# Interface mutations in a minibinder against an Oscillatoriales TPR protein

The binder covers a mostly helical surface of a TPR repeat-containing protein from Oscillatoriales, where nonpolar and aromatic side chains lie between charged residues and beside a short loop.

Target sequence: MLSSRRSQKKKVASKTDPISHYRHLLQASPNNPDLHQELGQLLHSQGQTQLAIAHYQKAIDLQPGPVHLWFYRNLGEAMVTDEHSRRP

Starting 90-residue minibinder: SAKKKDIEKQAEKAKEAIKKGKPENYIIQPPGKRKPGTQIILTVVEGAKAAEVLEKYLKKKRPNVIVVDANDEKEVDKAVEKAVKKALAQ

Backbone model:
């Protein structure tokens, strides 16, 4: 029983905090469009829609050619969500 | 011409698929080189507001991307026609 309470102290900065994980990866590879896309999806799912938009925009801007269809669709959905949340 | 017939065939496939509601990008590739900036991309969203805001964001950044509201058949027809014109101009 004693070990089960202490195992929760090891979850600080664990893989169960995926936003911090992607921020760390972005420090090493700041121009990786897939990392920005993934972080945007996580931020959007947590209701941080304005931050998600910024990362989706960055992911698109980092790609000079055609991008995966999900980049445009995710950005559009987040932009609509943002317009609704900006109205009290 | 062969180029025009090929582009129109691709456009008709895209129009049919959009009207069936498949959420994806539809690519119309002019014949010849496969270079960045030569493909015309129909990006499908659901909702006129989503299409409006996304198109405003993209129109200077990605002029070969055409945003279309899948729920508005008149806009699908217009978007596909615009894509054909852009592809023929390549």
């Amino acid at each position: 029983m004693l070990s089960s309470r202490r195992s929760q102290k090891k979850k600080v900065a664990s893989k169960t905090d995926p936003i911090s994980h992607y921020r760390h990866l972005l420090q090493a590879s700041p121009n990786n469009p897939d990392l920005h896309q993934e972080l945007g999806q996580l931020l959007h799912s947590q209701g941080q829609t304005q931050l998600a938009i910024a990362h989706y925009q960055k992911a698109i801007d980092l790609q000079p050619g055609p991008v995966h269809l999900w980049f445009y669709r995710n950005l559009g959905e987040a932009m609509v969500t943002d317009e609704h949340s900006r109205r009290p | 011409s062969a180029k025009k017939k090929d582009i129109e065939k691709q456009a008709e496939k895209a129009k049919e698929a959009i009207k069936k509601g498949k959420p994806e990008n539809y690519i119309i590739q002019p014949p010849g080189k496969r270079k960045p900036g030569t493909q015309i991309i129909l990006t499908v969203v659901e909702g006129a507001k989503a299409a409006e805001v996304l198109e405003k964001y993209l129109k200077k950044k990605r002029p070969n991307v055409i945003v279309v509201d899948a729920n508005d058949e008149k806009e699908v027809d217009k978007a596909v026609e615009k894509a054909v014109k852009k592809a023929l101009a390549q």

All structures and outcomes are computed rather than measured, with each effect derived by comparing predicted interfaces. Each candidate is made from the best design so far, called the baseline, and judged against it.

## 1. P23Y and E24Q

Both mutations fall in a binder loop, where Pro23 rests on target Arg73 and Glu24 grazes target Leu69. Predicted binding is essentially unchanged, and the starting design remains the baseline. Tyr23 reaches both target residues, while Gln24 stays marginal. The added aromatic contact seems to offer little here.

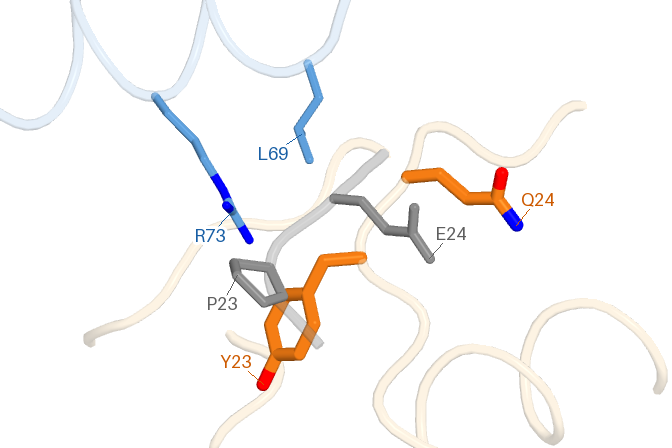
P23Y and E24Q beside target Leu69 and Arg73, with old side chains gray, new ones orange and target residues blue. Throughout, dashed lines are the polar contacts of just the one model drawn; only those that persist from model to model count as bonds in the text.

## 2. N25L, Y57N and R62H

Binder loop residue Asn25 touches target Leu69, and Tyr57 in helix 2 lies against target Gln57, Leu75 and Met79. Binder Arg62, in another loop, hydrogen bonds to the target backbone at Ile60, Gln63 and Gly65.

In the modelled complex, the variant binds less favorably than the baseline. No reliable pose emerges, so its contacts are unknown. Losing the aromatic ring or arginine's long reach could be responsible.

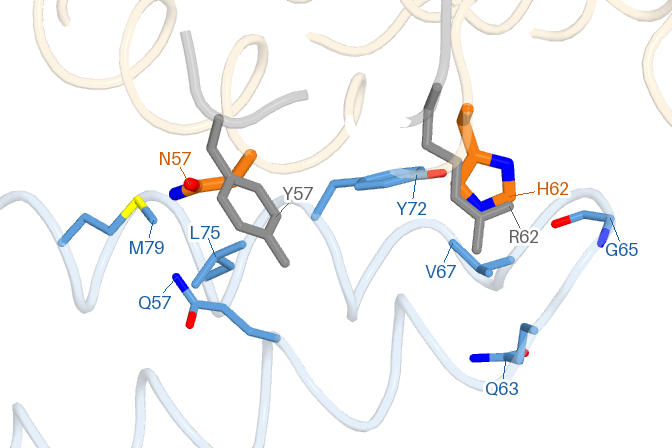
R62H and Y57N overlaid on the baseline pose, near target Gln57, Gln63, Gly65, Leu75 and Met79.

## 3. N25V, K61H and R62I

This candidate replaces the same Asn25 and Arg62, along with helix 2 residue Lys61, which forms a salt bridge with target Asp61. The mutations are expected to reduce affinity. The binder cannot be placed with confidence, but isoleucine has no side-chain donors for the target backbone, and mostly neutral histidine is probably a poor substitute for lysine.

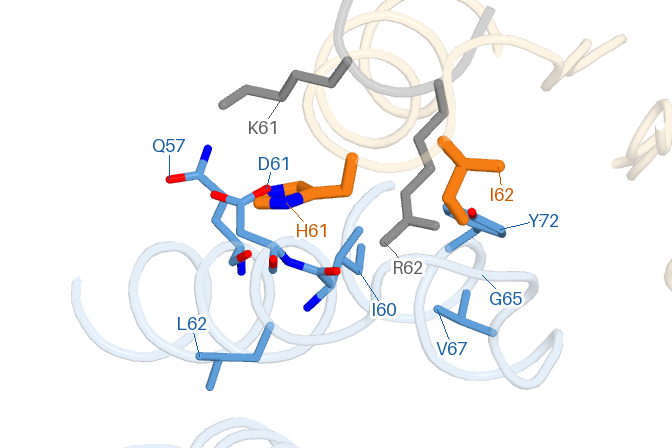
R62I and K61H overlaid on the baseline pose, near target Ile60, Asp61 and Gly65.

## 4. V53N

Val53, in binder helix 2, sits against target Met79. Predicted binding after V53N improves greatly, and this candidate becomes the baseline.

Asn53 keeps the Met79 contact and hydrogen bonds to target Glu83, which loses its salt bridge with binder Lys49. Binder Ile27 and Ile41 settle onto target Leu69, and Asn25 bonds to its backbone. The amide plausibly suits this border between nonpolar and acidic surface, though the distant adjustments may also contribute.

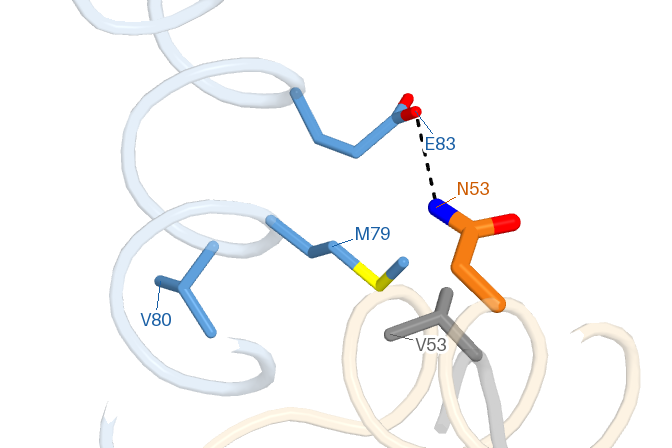
V53N with target Met79, Val80 and Glu83.

## 5. N53L and L54V

Binder Asn53 contacts target Met79 and Glu83, while its helix neighbor Leu54 now touches target Leu75, Gly76 and Met79. The double variant is modelled to bind more favorably, and both mutations are carried forward.

Leu53 covers target Met79 and Val80, and Val54 meets target Tyr72 and Leu75. Binder Val45 gains contact with Tyr72, and Glu46 pairs with target Arg73. Binder Asn25 moves its backbone bond to target Val67, while Ile27 and Ile41 leave Leu69. A better nonpolar fit may explain the gain, but neither mutation can be credited alone.

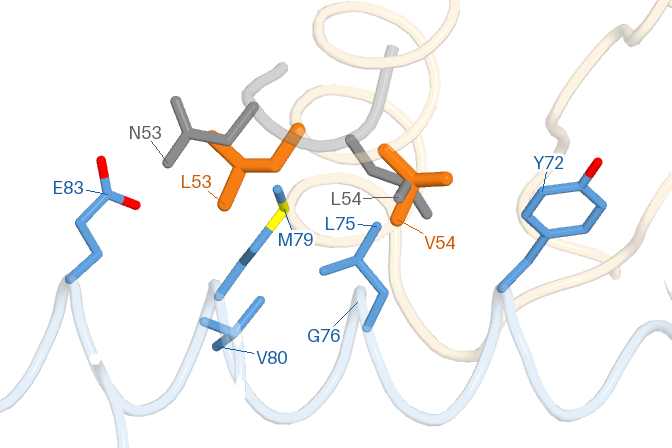
N53L and L54V with target Tyr72, Leu75, Gly76, Met79, Val80 and Glu83.

## 6. V45Q

Val45, in binder strand 2, lies against target Tyr72 and Arg73. Incorporating V45Q is predicted to reduce affinity sharply.

Gln45 finds no stable partner, binder Thr43 and Val65 lose Tyr72 even as Leu42 gains it, and binder Glu46 approaches the like-charged target Glu77. In this baseline, the longer polar side chain appears to disturb how the strands seat.

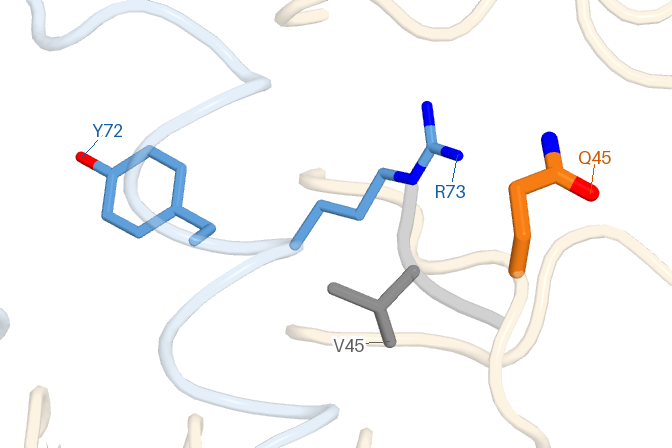
V45Q with target Tyr72 and Arg73.

## 7. E46M

Binder loop residue Glu46 forms a salt bridge with target Arg73. Computed binding after E46M is about the same, so the baseline keeps glutamate. Met46 lies along Arg73, suggesting that nonpolar contact with the arginine can stand in for the charge pair.

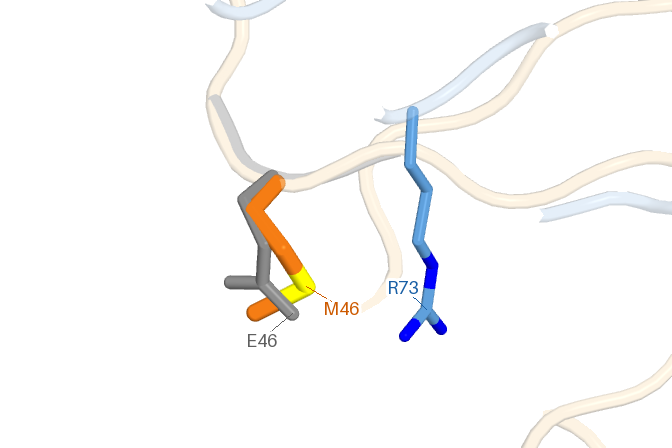
E46M with target Arg73.

## 8. Q39N

Gln39, in a binder loop, only brushes target Pro66. The modelled variant binds about as favorably as the baseline and is not retained. The shorter Asn39 makes no lasting contact, consistent with a peripheral position that contributes little.

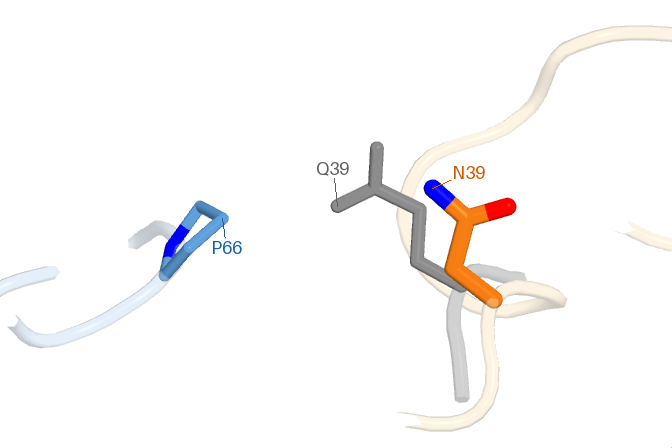
Q39N with target Pro66.

## 9. V54L and Y57H

In binder helix 2, Val54 touches target Tyr72 and Leu75. Tyr57 covers target Gln57, Leu75 and Met79 and hydrogen bonds to target Asp61. Together, the mutations are expected to lower affinity greatly.

Leu54 keeps valine's partners. His57 hydrogen bonds to Gln57 and retains Met79, but loses Leu75 and Asp61. Binder Val45, Glu46 and Ala50 also lose contacts. The smaller ring, the bulkier leucine or both may shift the helix.

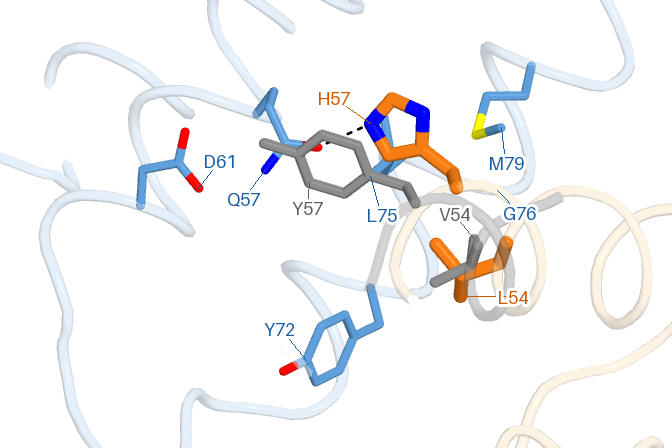
V54L and Y57H with target Gln57, Asp61, Tyr72, Leu75 and Met79.

## 10. V45D and L53V

Binder Val45 contacts target Tyr72 and Arg73, and Leu53 spans target Met79 and Val80. Predicted binding falls steeply, with no dependable pose to explain why. Partly burying a charge at position 45 could be costly, and the shorter valine may fail to reach Val80.

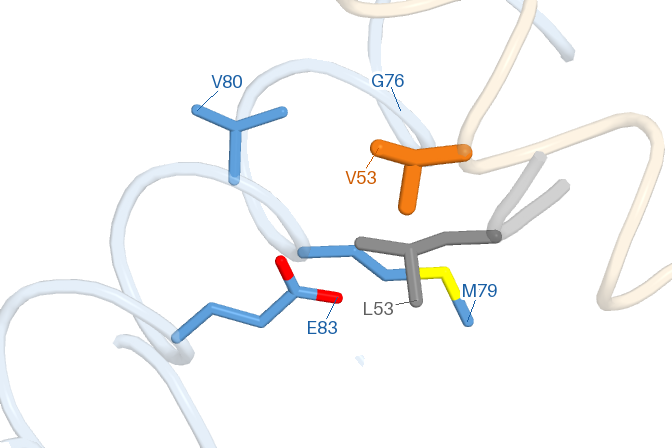
L53V with target Gly76, Met79, Val80 and Glu83.

## 11. N25A and L53K

Binder Asn25 bonds to the backbone of target Val67 and touches Leu69, while Leu53 rests on target Met79 and Val80. In the computed complex, this variant binds far less favorably than the baseline.

Ala25 keeps Leu69 but cannot make the side-chain hydrogen bond. Lys53 keeps Met79 and forms a salt bridge with target Glu83, but gives up Val80. The new charge pair apparently fails to offset the combined losses.

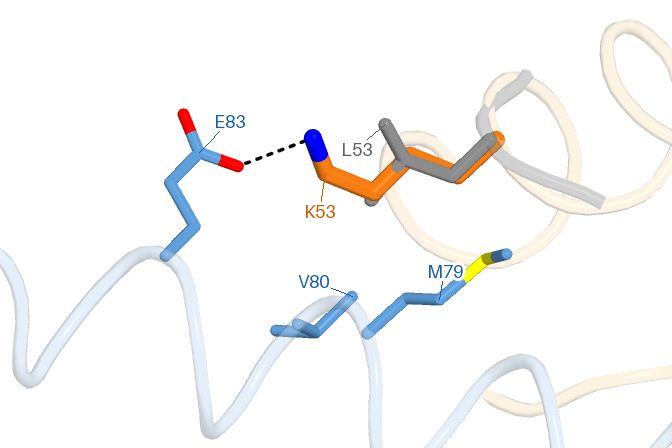
L53K with target Met79, Val80 and Glu83.

## 12. T43W and R62D

Thr43, in binder strand 2, sits against target Tyr72, and Arg62 holds the target backbone at Ile60, Gln63 and Gly65. The pair of mutations is predicted to cut affinity severely.

The resulting pose is uncertain. Aspartate cannot replace arginine as a hydrogen bond donor, and tryptophan may be too large for the space beside Tyr72.

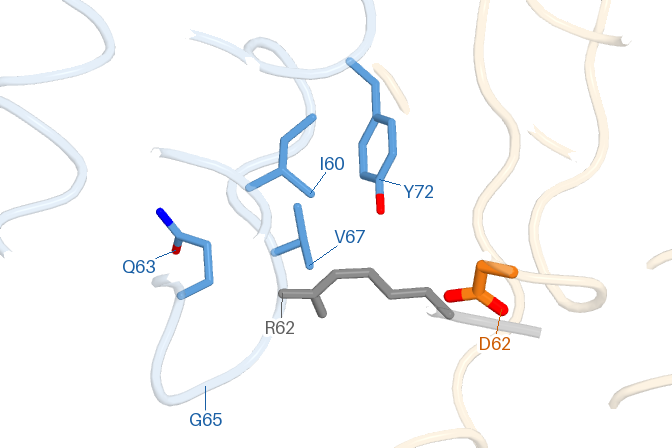
R62D with target Ile60, Gln63, Gly65, Val67 and Tyr72.

## 13. V45W and Y57N

Binder Val45 touches target Tyr72 and Arg73, while Tyr57 engages target Gln57, Asp61, Leu75 and Met79. Modelled binding after these mutations is much weaker.

Trp45 contacts only Arg73, whose salt bridge with binder Glu46 disappears. Asn57 bonds to Gln57 and touches Met79 but, like histidine, misses Leu75 and Asp61. This recurring loss suggests that tyrosine's reach matters, although the tryptophan may share responsibility.

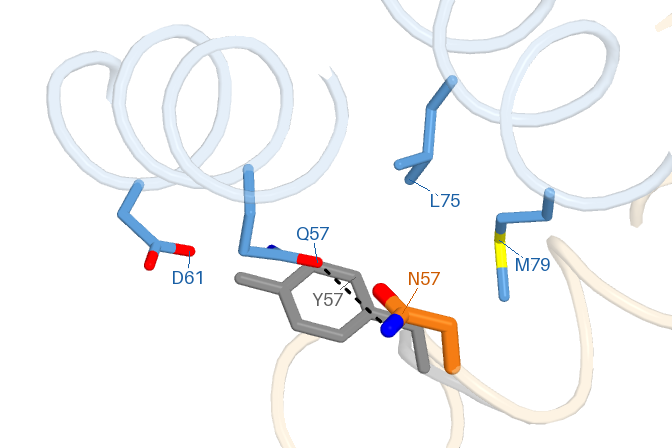
Y57N with target Gln57, Asp61, Leu75 and Met79.

## 14. E24Y, T43W and K61N

Binder Glu24 lies at the edge of target Leu69, Thr43 meets target Tyr72, and Lys61 pairs with target Asp61. The variant is computed to bind far less favorably and has no well-defined placement. Crowding by tryptophan and loss of the salt bridge are both plausible causes.

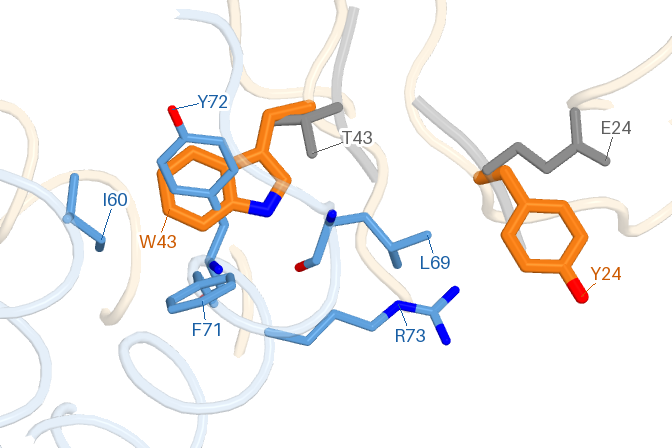
T43W and E24Y overlaid on the baseline pose, near target Leu69, Phe71, Tyr72 and Arg73.

## 15. P23L, I41T and V45Q

Binder loop residue Pro23 now only skims target Leu69 and Arg73. In strand 2, Ile41 touches target Pro66, and Val45 touches target Tyr72 and Arg73. Incorporating all three mutations is expected to raise affinity, and this candidate becomes the baseline.

Leu23 remains marginal and Thr41 has no persistent contact, but Gln45 hydrogen bonds to the Tyr72 backbone and lies along Arg73. Binder Glu46 and Lys49 add packing against target Arg73 and Glu83, respectively, while Val54 leaves Tyr72. Since V45Q alone is strongly unfavorable, one or both companion mutations probably let the glutamine find its partner.

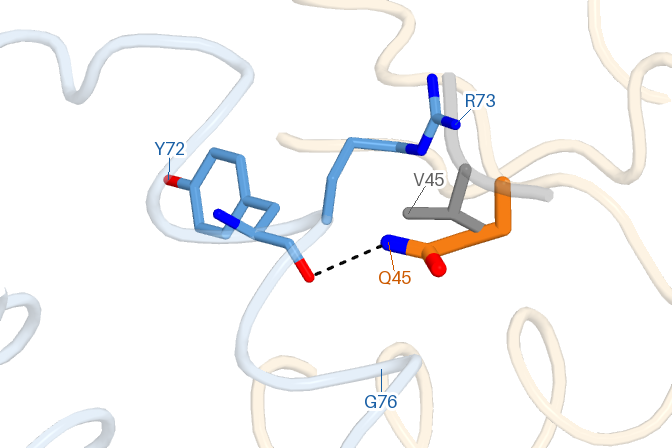
V45Q with target Tyr72, Arg73 and Gly76.

## 16. Q39P, T43P and Q45V

Binder Gln39 lightly touches target Pro66, Thr43 rests on target Tyr72, and Gln45 engages the Tyr72 backbone and Arg73. Predicted binding is reduced, and the baseline stands.

Pro39 has no stable contact, Pro43 still meets Tyr72, and Val45 retains only Arg73. The missing hydrogen bond may account for the decline, as may distortion of the strand by proline.

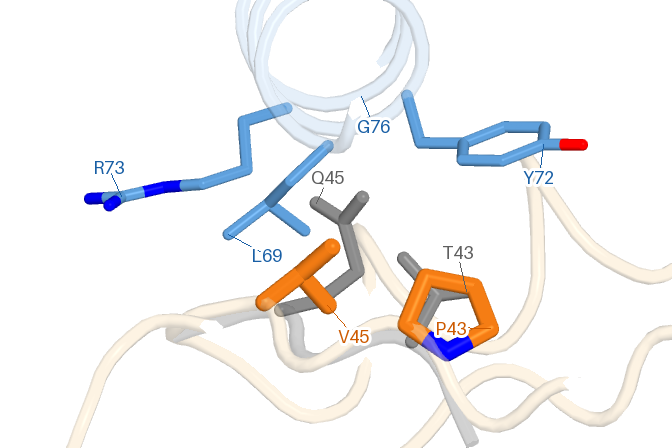
Q45V and T43P with target Leu69, Tyr72, Arg73 and Gly76.

## Final design and target preferences

Candidate 15 is the best overall, with far better predicted binding than the starting design and a confidently modelled interface. Relative to the start, it carries P23L, I41T, V45Q, V53L and L54V.

Final sequence: SAKKKDIEKQAEKAKEAIKKGKLENYIIQPPGKRKPGTQITLTVQEGAKAAELVEKYLKKKRPNVIVVDANDEKEVDKAVEKAVKKALAQ

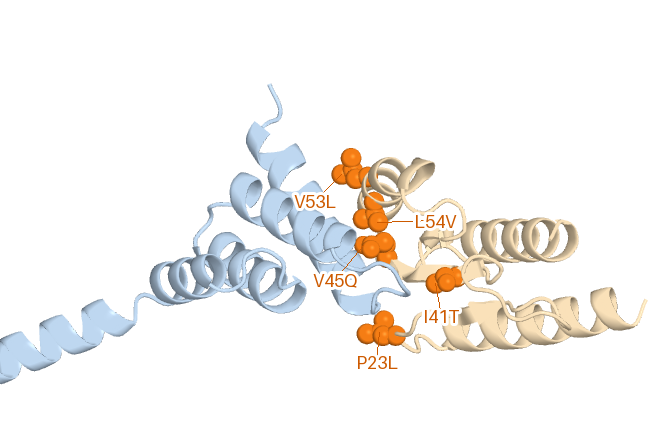
The final complex, with the target pale blue, the binder pale orange and side chains that differ from the start as orange spheres.

The predictions favor a nonpolar center, with binder Leu53 on target Met79 and Val80, a large aromatic Tyr57 spanning target Leu75 and Met79, and small Ala50 facing target Gly76. Binder Thr43, Leu58 and Val65 surround target Tyr72.

Around this center, they favor side chains that hydrogen bond to the target backbone: Arg62, Asn25 and, when accompanied by P23L and I41T, Gln45. Binder Lys49 and Lys61 complement target Glu83 and Asp61, while position 46 accepts glutamate or methionine against target Arg73.

The predictions disfavor V45Q alone. They also disfavor candidates that shrink Tyr57, replace Lys61 or Arg62, put tryptophan or proline at binder position 43, or put aspartate or tryptophan at 45, although these cautions all rest on combined mutations.